Scientist: The target is an SsgA family sporulation and cell division regulator from Streptomyces: MNPVIDQAVQVRLIATAPGPQAVPAVLHYQPADPLAVRMSFPPEISLDGSAVDWAFARELLDEGLRVPAGRGDVRVRPSGPDRTVMEFHADEGIAMVQLKTADVRRFLARSYEAVPAGAEPAYLGMERGLAELFGTA

The starting design is a 63-residue minibinder: MNFREWYAQLNDSDKEIVDLMLPHFREAAREFYKRHGIEPTPDETADALYLFLKRRGFSVSRF

The predicted pose of the binder on its target:
Amino acid sequence: MNPVIDQAVQVRLIATAPGPQAVPAVLHYQPADPLAVRMSFPPEISLDGSAVDWAFARELLDEGLRVPAGRGDVRVRPSGPDRTVMEFHADEGIAMVQLKTADVRRFLARSYEAVPAGAEPAYLGMERGLAELFGTA
Amino acid sequence: MNFREWYAQLNDSDKEIVDLMLPHFREAAREFYKRHGIEPTPDETADALYLFLKRRGFSVSRF
């Protein structure tokens, strides 16, 4: 059995004003989408009242625990010995959040128990997808 | 719409996910040939990946 993983974490918003806020977020992983992770924020914190949801590569998150990773709209880097910073680049600007590195490591460990690194292709169903698309099924 | 047009519309994080998938889909196409006698071209393999992801609900608008 390959469980879906939802892990609630507290993140700290990094802002220019004093008093950064702790915000609940959820890290999500599912074996049916084995190369990706998602991070969601509740609608209460968005300006338009909608939930915020970002998808990015699991390996980007993992690499970002050791060295700065990503050059695009999601970037992850270590910040001192026990914190991790994530940047989310959207048209409206850049959101930066700080997480405990231990929380990210635990999430990744749970994801690797479900689908080990290197085993992801077995969970994509690629052969069945080709058969459907070329009409051989 | 084809893979090239669809891929151009993706944000960077989605492109990275697709880039990780595409070599594995190409490998699967070689096994598909062995079993079915149909050899997809690289462009056909990419279009198959695109259609596969659309059916599963993978979407650039989910950010």

How does it sit?

Colleague: Mainly along its second helix. Binder Ser13 hydrogen-bonds to target Asp73 and the Ala55 backbone, Ile17 rests against target Ala36, Ala55 and Phe56, and Phe25 and Phe32 meet the target's helical end around Leu130. All structures and binding changes here are computed predictions, not measurements.

Scientist: What happens with valine in place of the binder's His24, histidine in place of Arg62 and valine in place of Phe63?

Colleague: Predicted affinity is lower. His24 lay against target Pro121 and Met126, and Phe63 against target Trp54. Smaller valines may cover these poorly, but the candidate has no reliable pose, and the mutations' effects cannot be separated.

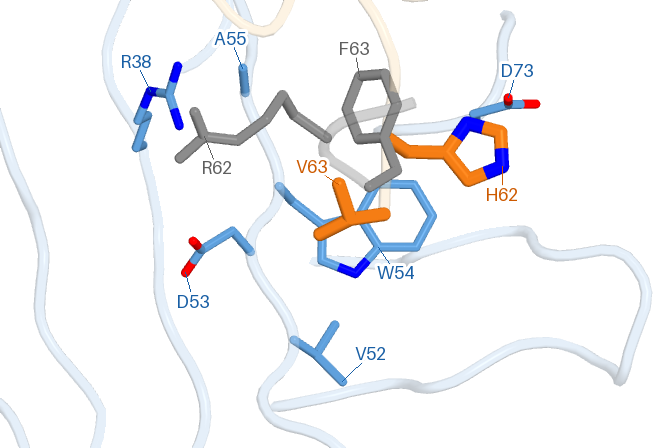
Valine in place of Phe63 and histidine in place of Arg62 near target Asp53 and Trp54, with old side chains gray, new ones orange and target residues blue. In every panel, a dashed line is a polar contact in that particular model; the text counts only contacts that most of the models share.

Scientist: And arginine in place of Ser59?

Colleague: Predicted binding is about the same. This loop position gains a salt bridge to target Asp53 and a backbone hydrogen bond to target Arg38, whose positive charge may offset the benefit.

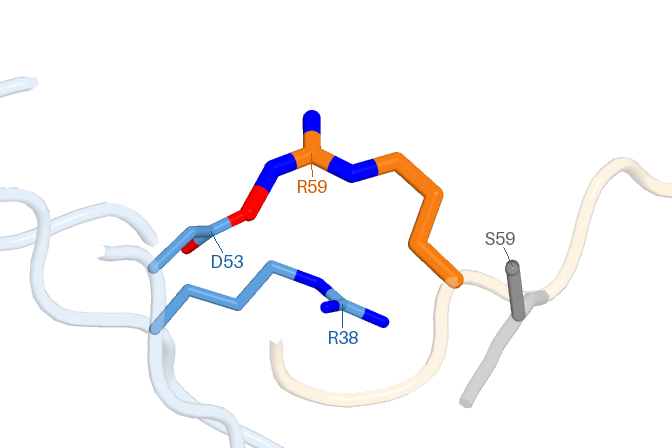
Arginine in place of Ser59 near target Arg38 and Asp53, with the old binder overlaid on the new pose.

Scientist: What about arginine in place of Leu20?

Colleague: It is predicted to diminish binding. Leu20, on the second helix, leaned on target Glu59. Arginine could in principle pair with that acid, but no dependable pose emerges to explain the loss.

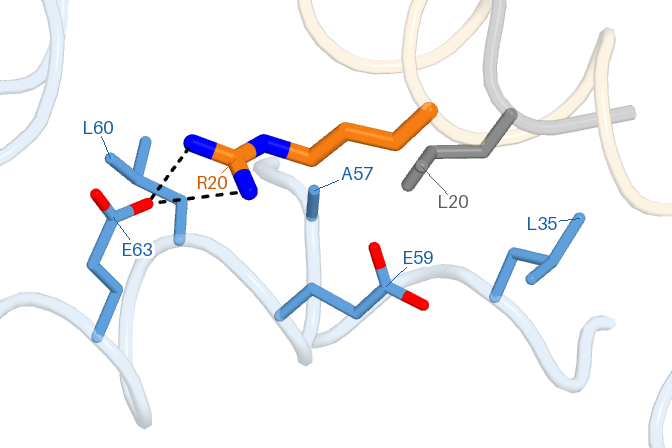
Arginine in place of Leu20, near target Leu35, Glu59 and Leu60.

Scientist: Arginine in place of Ser13?

Colleague: That candidate is expected to be a much weaker binder, and cannot be placed confidently. Serine made its hydrogen bonds tucked against target Phe56 and Val74, where arginine probably lacks room.

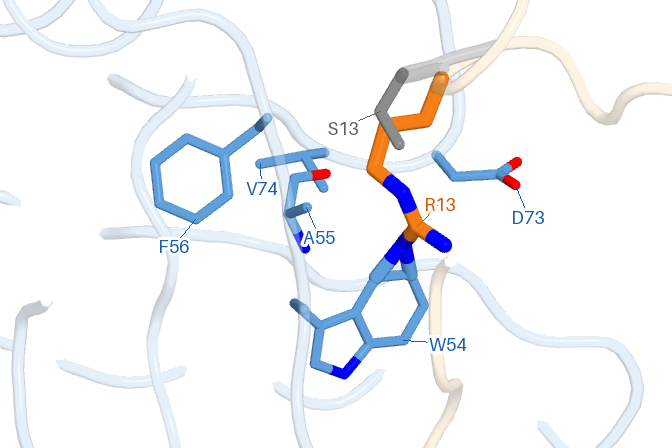
Arginine in place of Ser13, near target Ala55, Phe56 and Asp73.

Scientist: Lysine in place of Met21?

Colleague: Predicted affinity is far lower. This second-helix methionine touched target Leu35. The new pose is uncertain, but burying a charge against that greasy surface is probably costly.

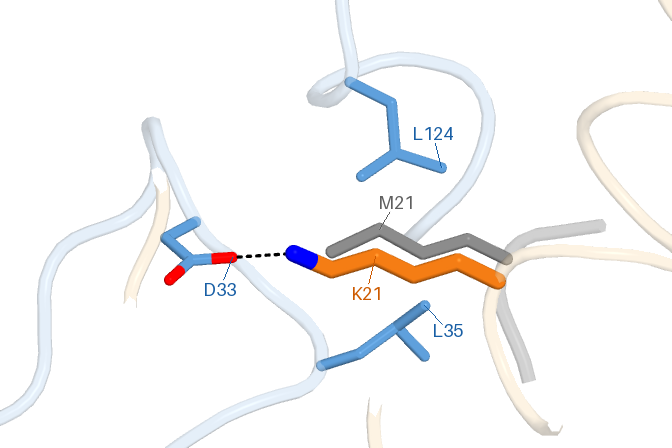
Lysine in place of Met21, near target Asp33, Leu35 and Leu124.

Scientist: How about leucine in place of Met21, tryptophan in place of Phe52 and lysine in place of Arg55?

Colleague: Expected binding hardly moves. Leucine retains target Leu35 and adds Leu124 and Met126. On the third helix, tryptophan also meets those last two, while lysine finds no lasting partner. The hydrophobic swaps seem tolerated together.

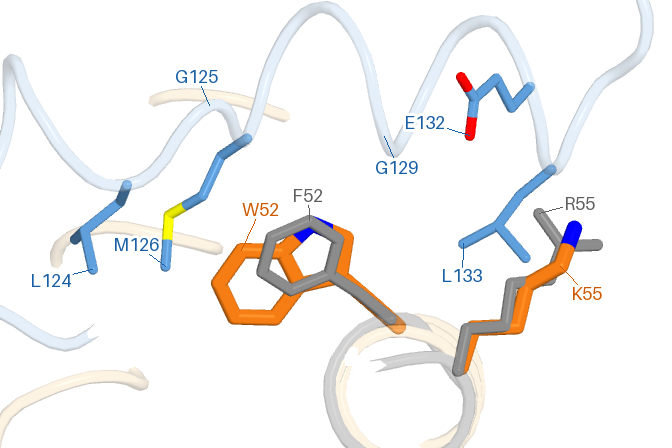
Tryptophan in place of Phe52 and lysine in place of Arg55, near target Met126, Gly129 and Leu133.

Scientist: Aspartate in place of Asn11?

Colleague: Predicted affinity is similar. This loop residue trades its hydrogen bond to target Asp73 for a close like charge, so that bond appears dispensable.

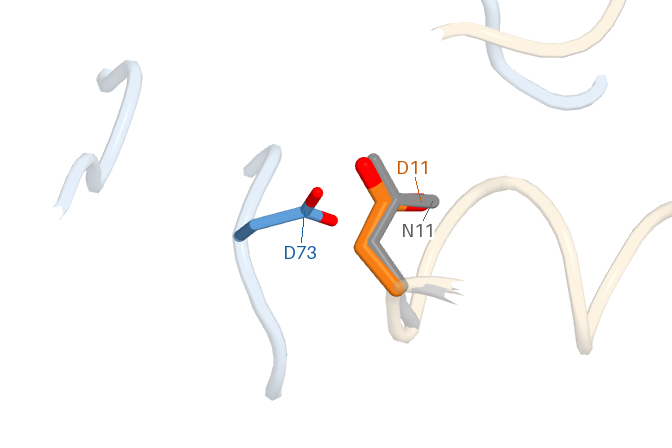
Aspartate in place of Asn11, beside target Asp73.

Scientist: What of arginine in place of Ser13, valine in place of Ile17 and aspartate in place of Arg62?

Colleague: Together they are predicted to diminish binding, with no trustworthy pose. Arginine may again crowd Ser13's site, and valine offers less surface than isoleucine. The contacts don't explain why the loss is milder than with Arg13 alone.

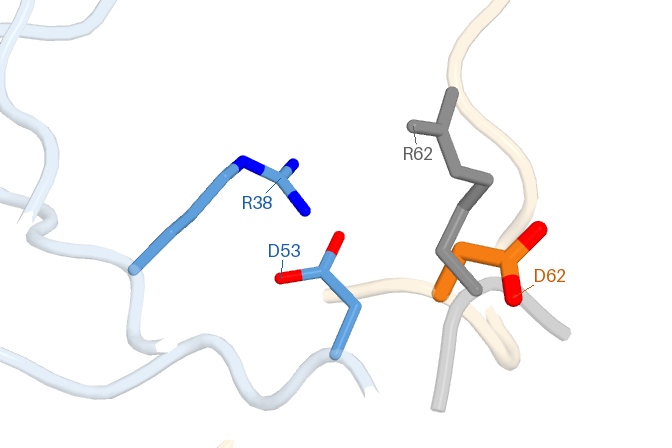
Aspartate in place of Arg62 near target Arg38 and Asp53, with the candidate overlaid on the earlier pose.

Scientist: Glutamine in place of Arg56?

Colleague: Computed binding holds steady. The third helix loses a hydrogen bond to the backbone of target Ala32, which apparently contributes little.

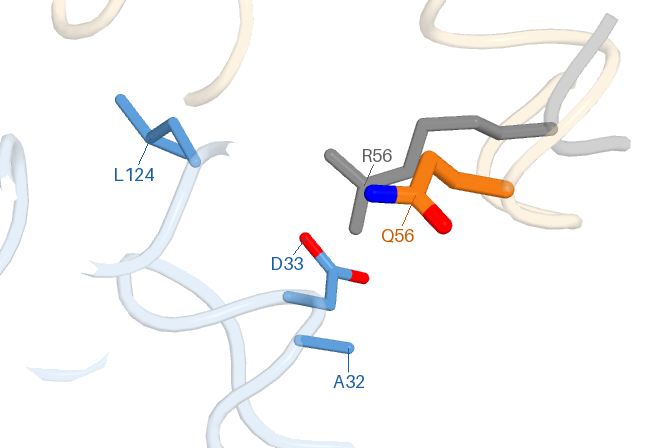
Glutamine in place of Arg56, near target Ala32 and Leu124.

Scientist: Methionine in place of Ala48?

Colleague: No real change is predicted. The longer side chain reaches from the third helix to target Phe134, which alanine only grazed, without evident benefit.

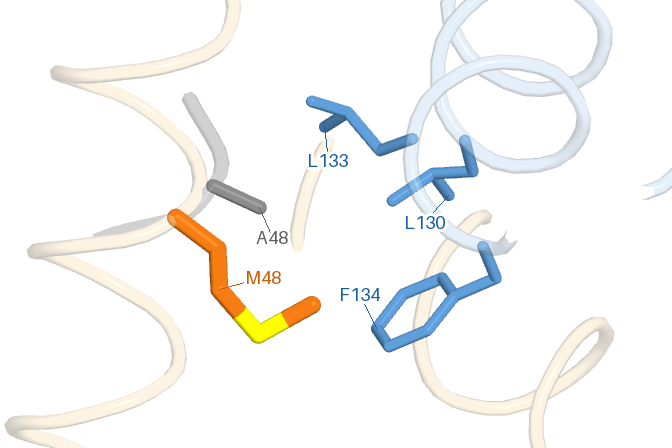
Methionine in place of Ala48, near target Leu130, Leu133 and Phe134.

Scientist: Glutamine in place of Glu44?

Colleague: Predicted affinity stays level. This third-helix glutamate only brushed target Phe134, and glutamine makes no stable contact. The starting design remains the best design so far.

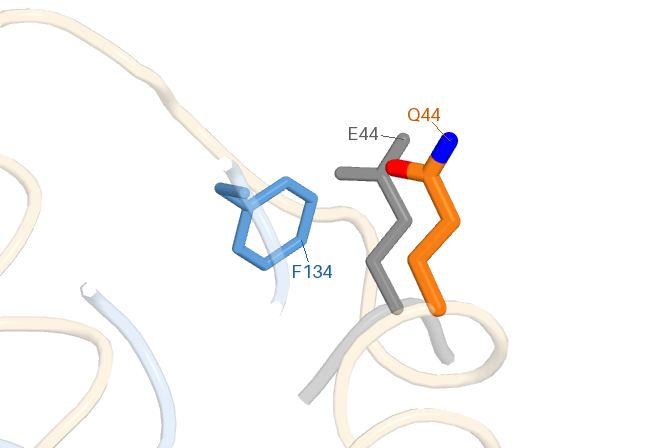
Glutamine in place of Glu44, near target Phe134.

Scientist: And methionine in place of Phe25, leucine in place of Phe32 and arginine in place of Ser59?

Colleague: This candidate is expected to be a stronger binder, and all three mutations carry forward. Met25 keeps target Met126 and Leu130, Leu32 keeps target Leu130 and Phe134, and Arg59 pairs with target Asp53. Since Arg59 alone changed little, the slimmer helix residues may fit better, perhaps in concert with it.

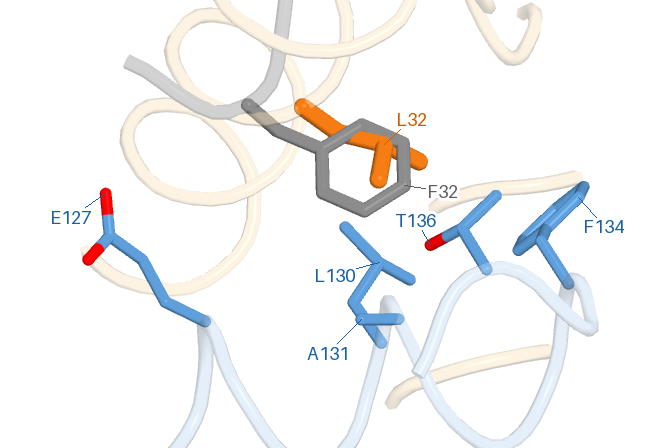
Leucine in place of Phe32, near target Leu130 and Phe134.

Scientist: From there, serine in place of Phe52, lysine in place of Arg59 and glutamine in place of Ser61?

Colleague: Predicted affinity falls sharply, and the pose becomes uncertain. Phe52 covered target Gly125, Met126 and Gly129, which little serine probably cannot do, though the two loop mutations may share the blame.

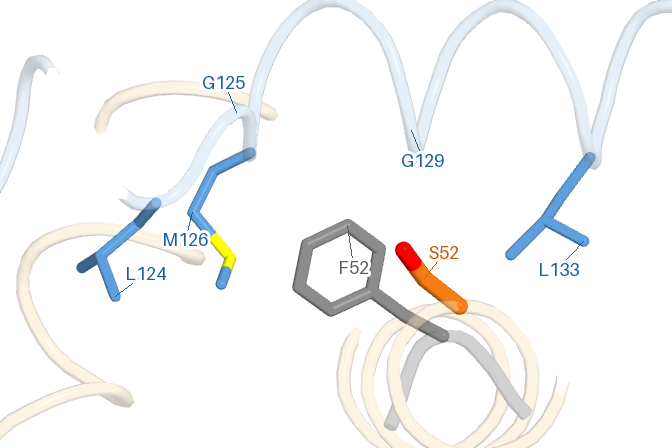
Serine in place of Phe52, near target Gly125, Met126 and Gly129.

Scientist: What about arginine in place of Asp12, tyrosine in place of Phe52 and glutamine in place of Arg59?

Colleague: A weaker binder is expected. Tyrosine hydrogen-bonds to the backbone of target Leu124 but leaves the glycines, glutamine loses the salt bridge, and Arg12 approaches the like-charged target Arg75. Binder Ser13 also loses some contacts. Any of these could matter.

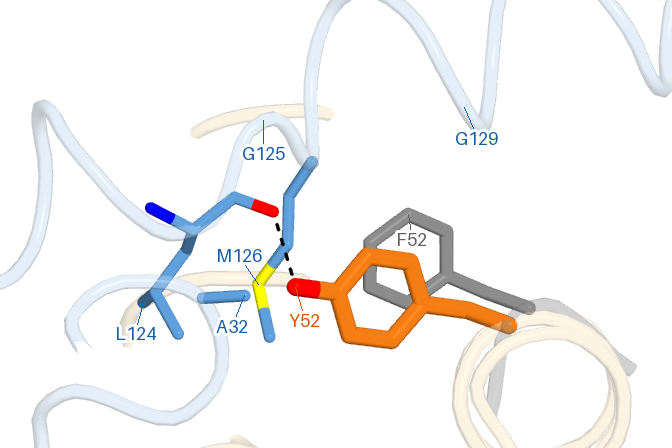
Tyrosine in place of Phe52, near target Leu124 and Met126.

Scientist: Tryptophan in place of Phe58?

Colleague: It is predicted to boost binding greatly, giving a new best design so far. This loop phenylalanine scarcely reached target Asp33, whereas tryptophan hydrogen-bonds to it. The ring NH, a donor that phenylalanine lacks, plausibly explains the gain.

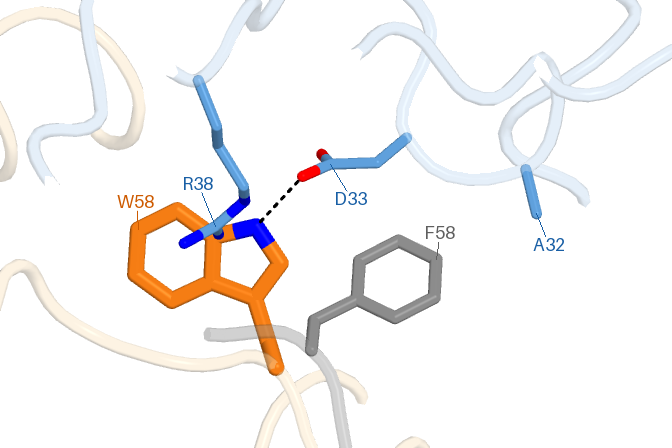
Tryptophan in place of Phe58, near target Ala32, Asp33 and Arg38.

Scientist: Leucine in place of Pro40?

Colleague: Predicted affinity is higher, and the mutation is kept. Either residue touches target Phe134, but now binder Ile38 does too, and binder Arg55 meets target Leu133. Leucine may let the loop settle more closely around this hydrophobic patch.

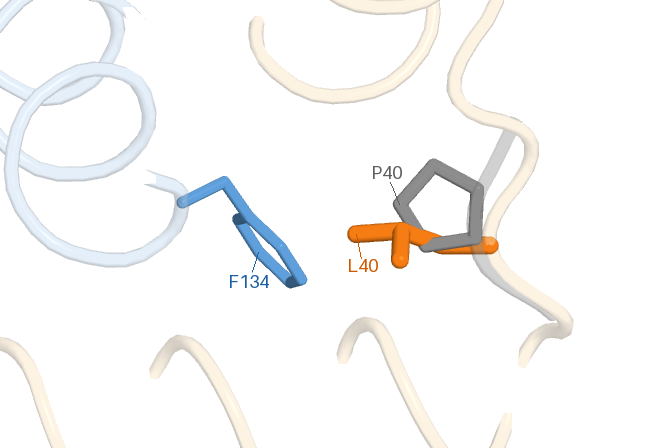
Leucine in place of Pro40, beside target Phe134.

Scientist: Tyrosine in place of Met21?

Colleague: That is predicted to diminish binding severely. Tyrosine keeps target Met126, adds target Leu35 and Leu124, and hydrogen-bonds to target Asp33. However, binder Asn11 and the Ser13 backbone lose their bonds to target Asp73, suggesting that the bulky ring shifts the helix.

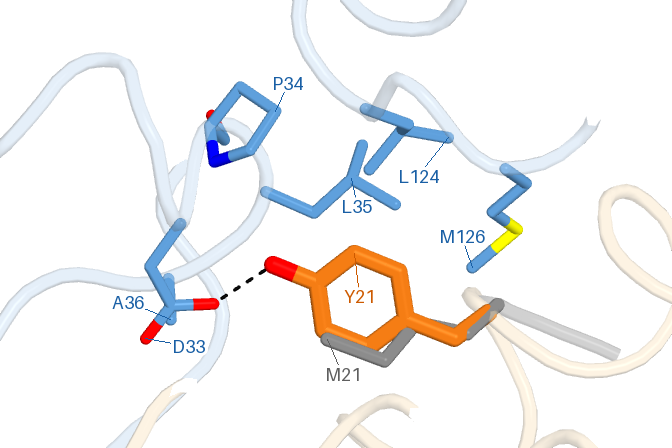
Tyrosine in place of Met21, near target Asp33, Leu35 and Met126.

Scientist: Methionine in place of Leu32?

Colleague: Predicted binding roughly matches the best design so far, so leucine stays. Methionine holds target Leu130 and Phe134 and adds Ala131; either side chain seems adequate.

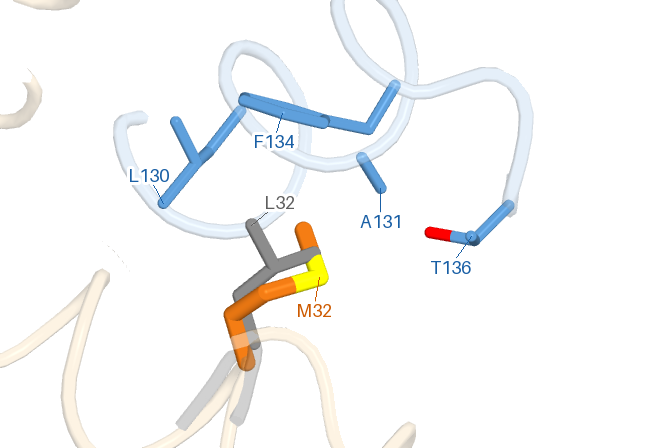
Methionine in place of Leu32, near target Leu130, Ala131 and Phe134.

Scientist: Which design is best overall?

Colleague: The one carrying Met25, Leu32, Leu40, Trp58 and Arg59, with a confidently modelled interface and far higher predicted affinity than the start: MNFREWYAQLNDSDKEIVDLMLPHMREAARELYKRHGIELTPDETADALYLFLKRRGWRVSRF

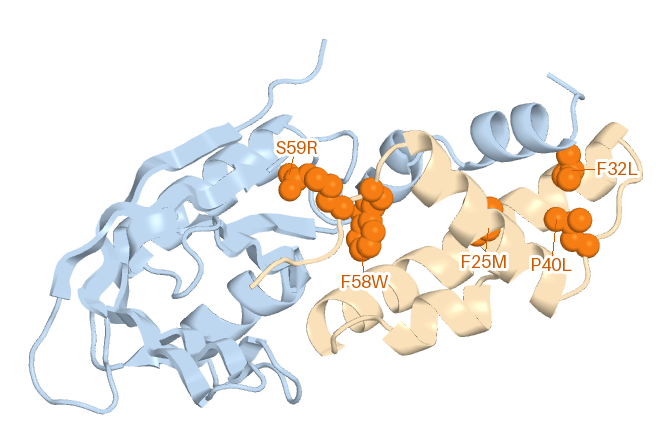
The whole complex, with the target pale blue, the binder pale orange and side chains that differ from the start as orange spheres.

Scientist: So what does this target want from a binder?

Colleague: The predictions favor a small hydrogen-bonding residue at binder position 13, facing target Ala55 and Asp73, followed by hydrophobic side chains at 17, 20 and 21. Against the target's helical end, from Met126 to Phe134, they favor nonaromatic hydrophobic residues at 25, 32 and 40, and probably phenylalanine or tryptophan at 52. In the binder's tail, tryptophan at 58, bonding to target Asp33, brings the clearest predicted gain, while arginine at 59 pairs with target Asp53 but does little alone.

They disfavor arginine at 13 or 20, and lysine or tyrosine at 21. Extra contacts alone do not ensure higher predicted affinity, especially when those around binder Ser13 are disturbed.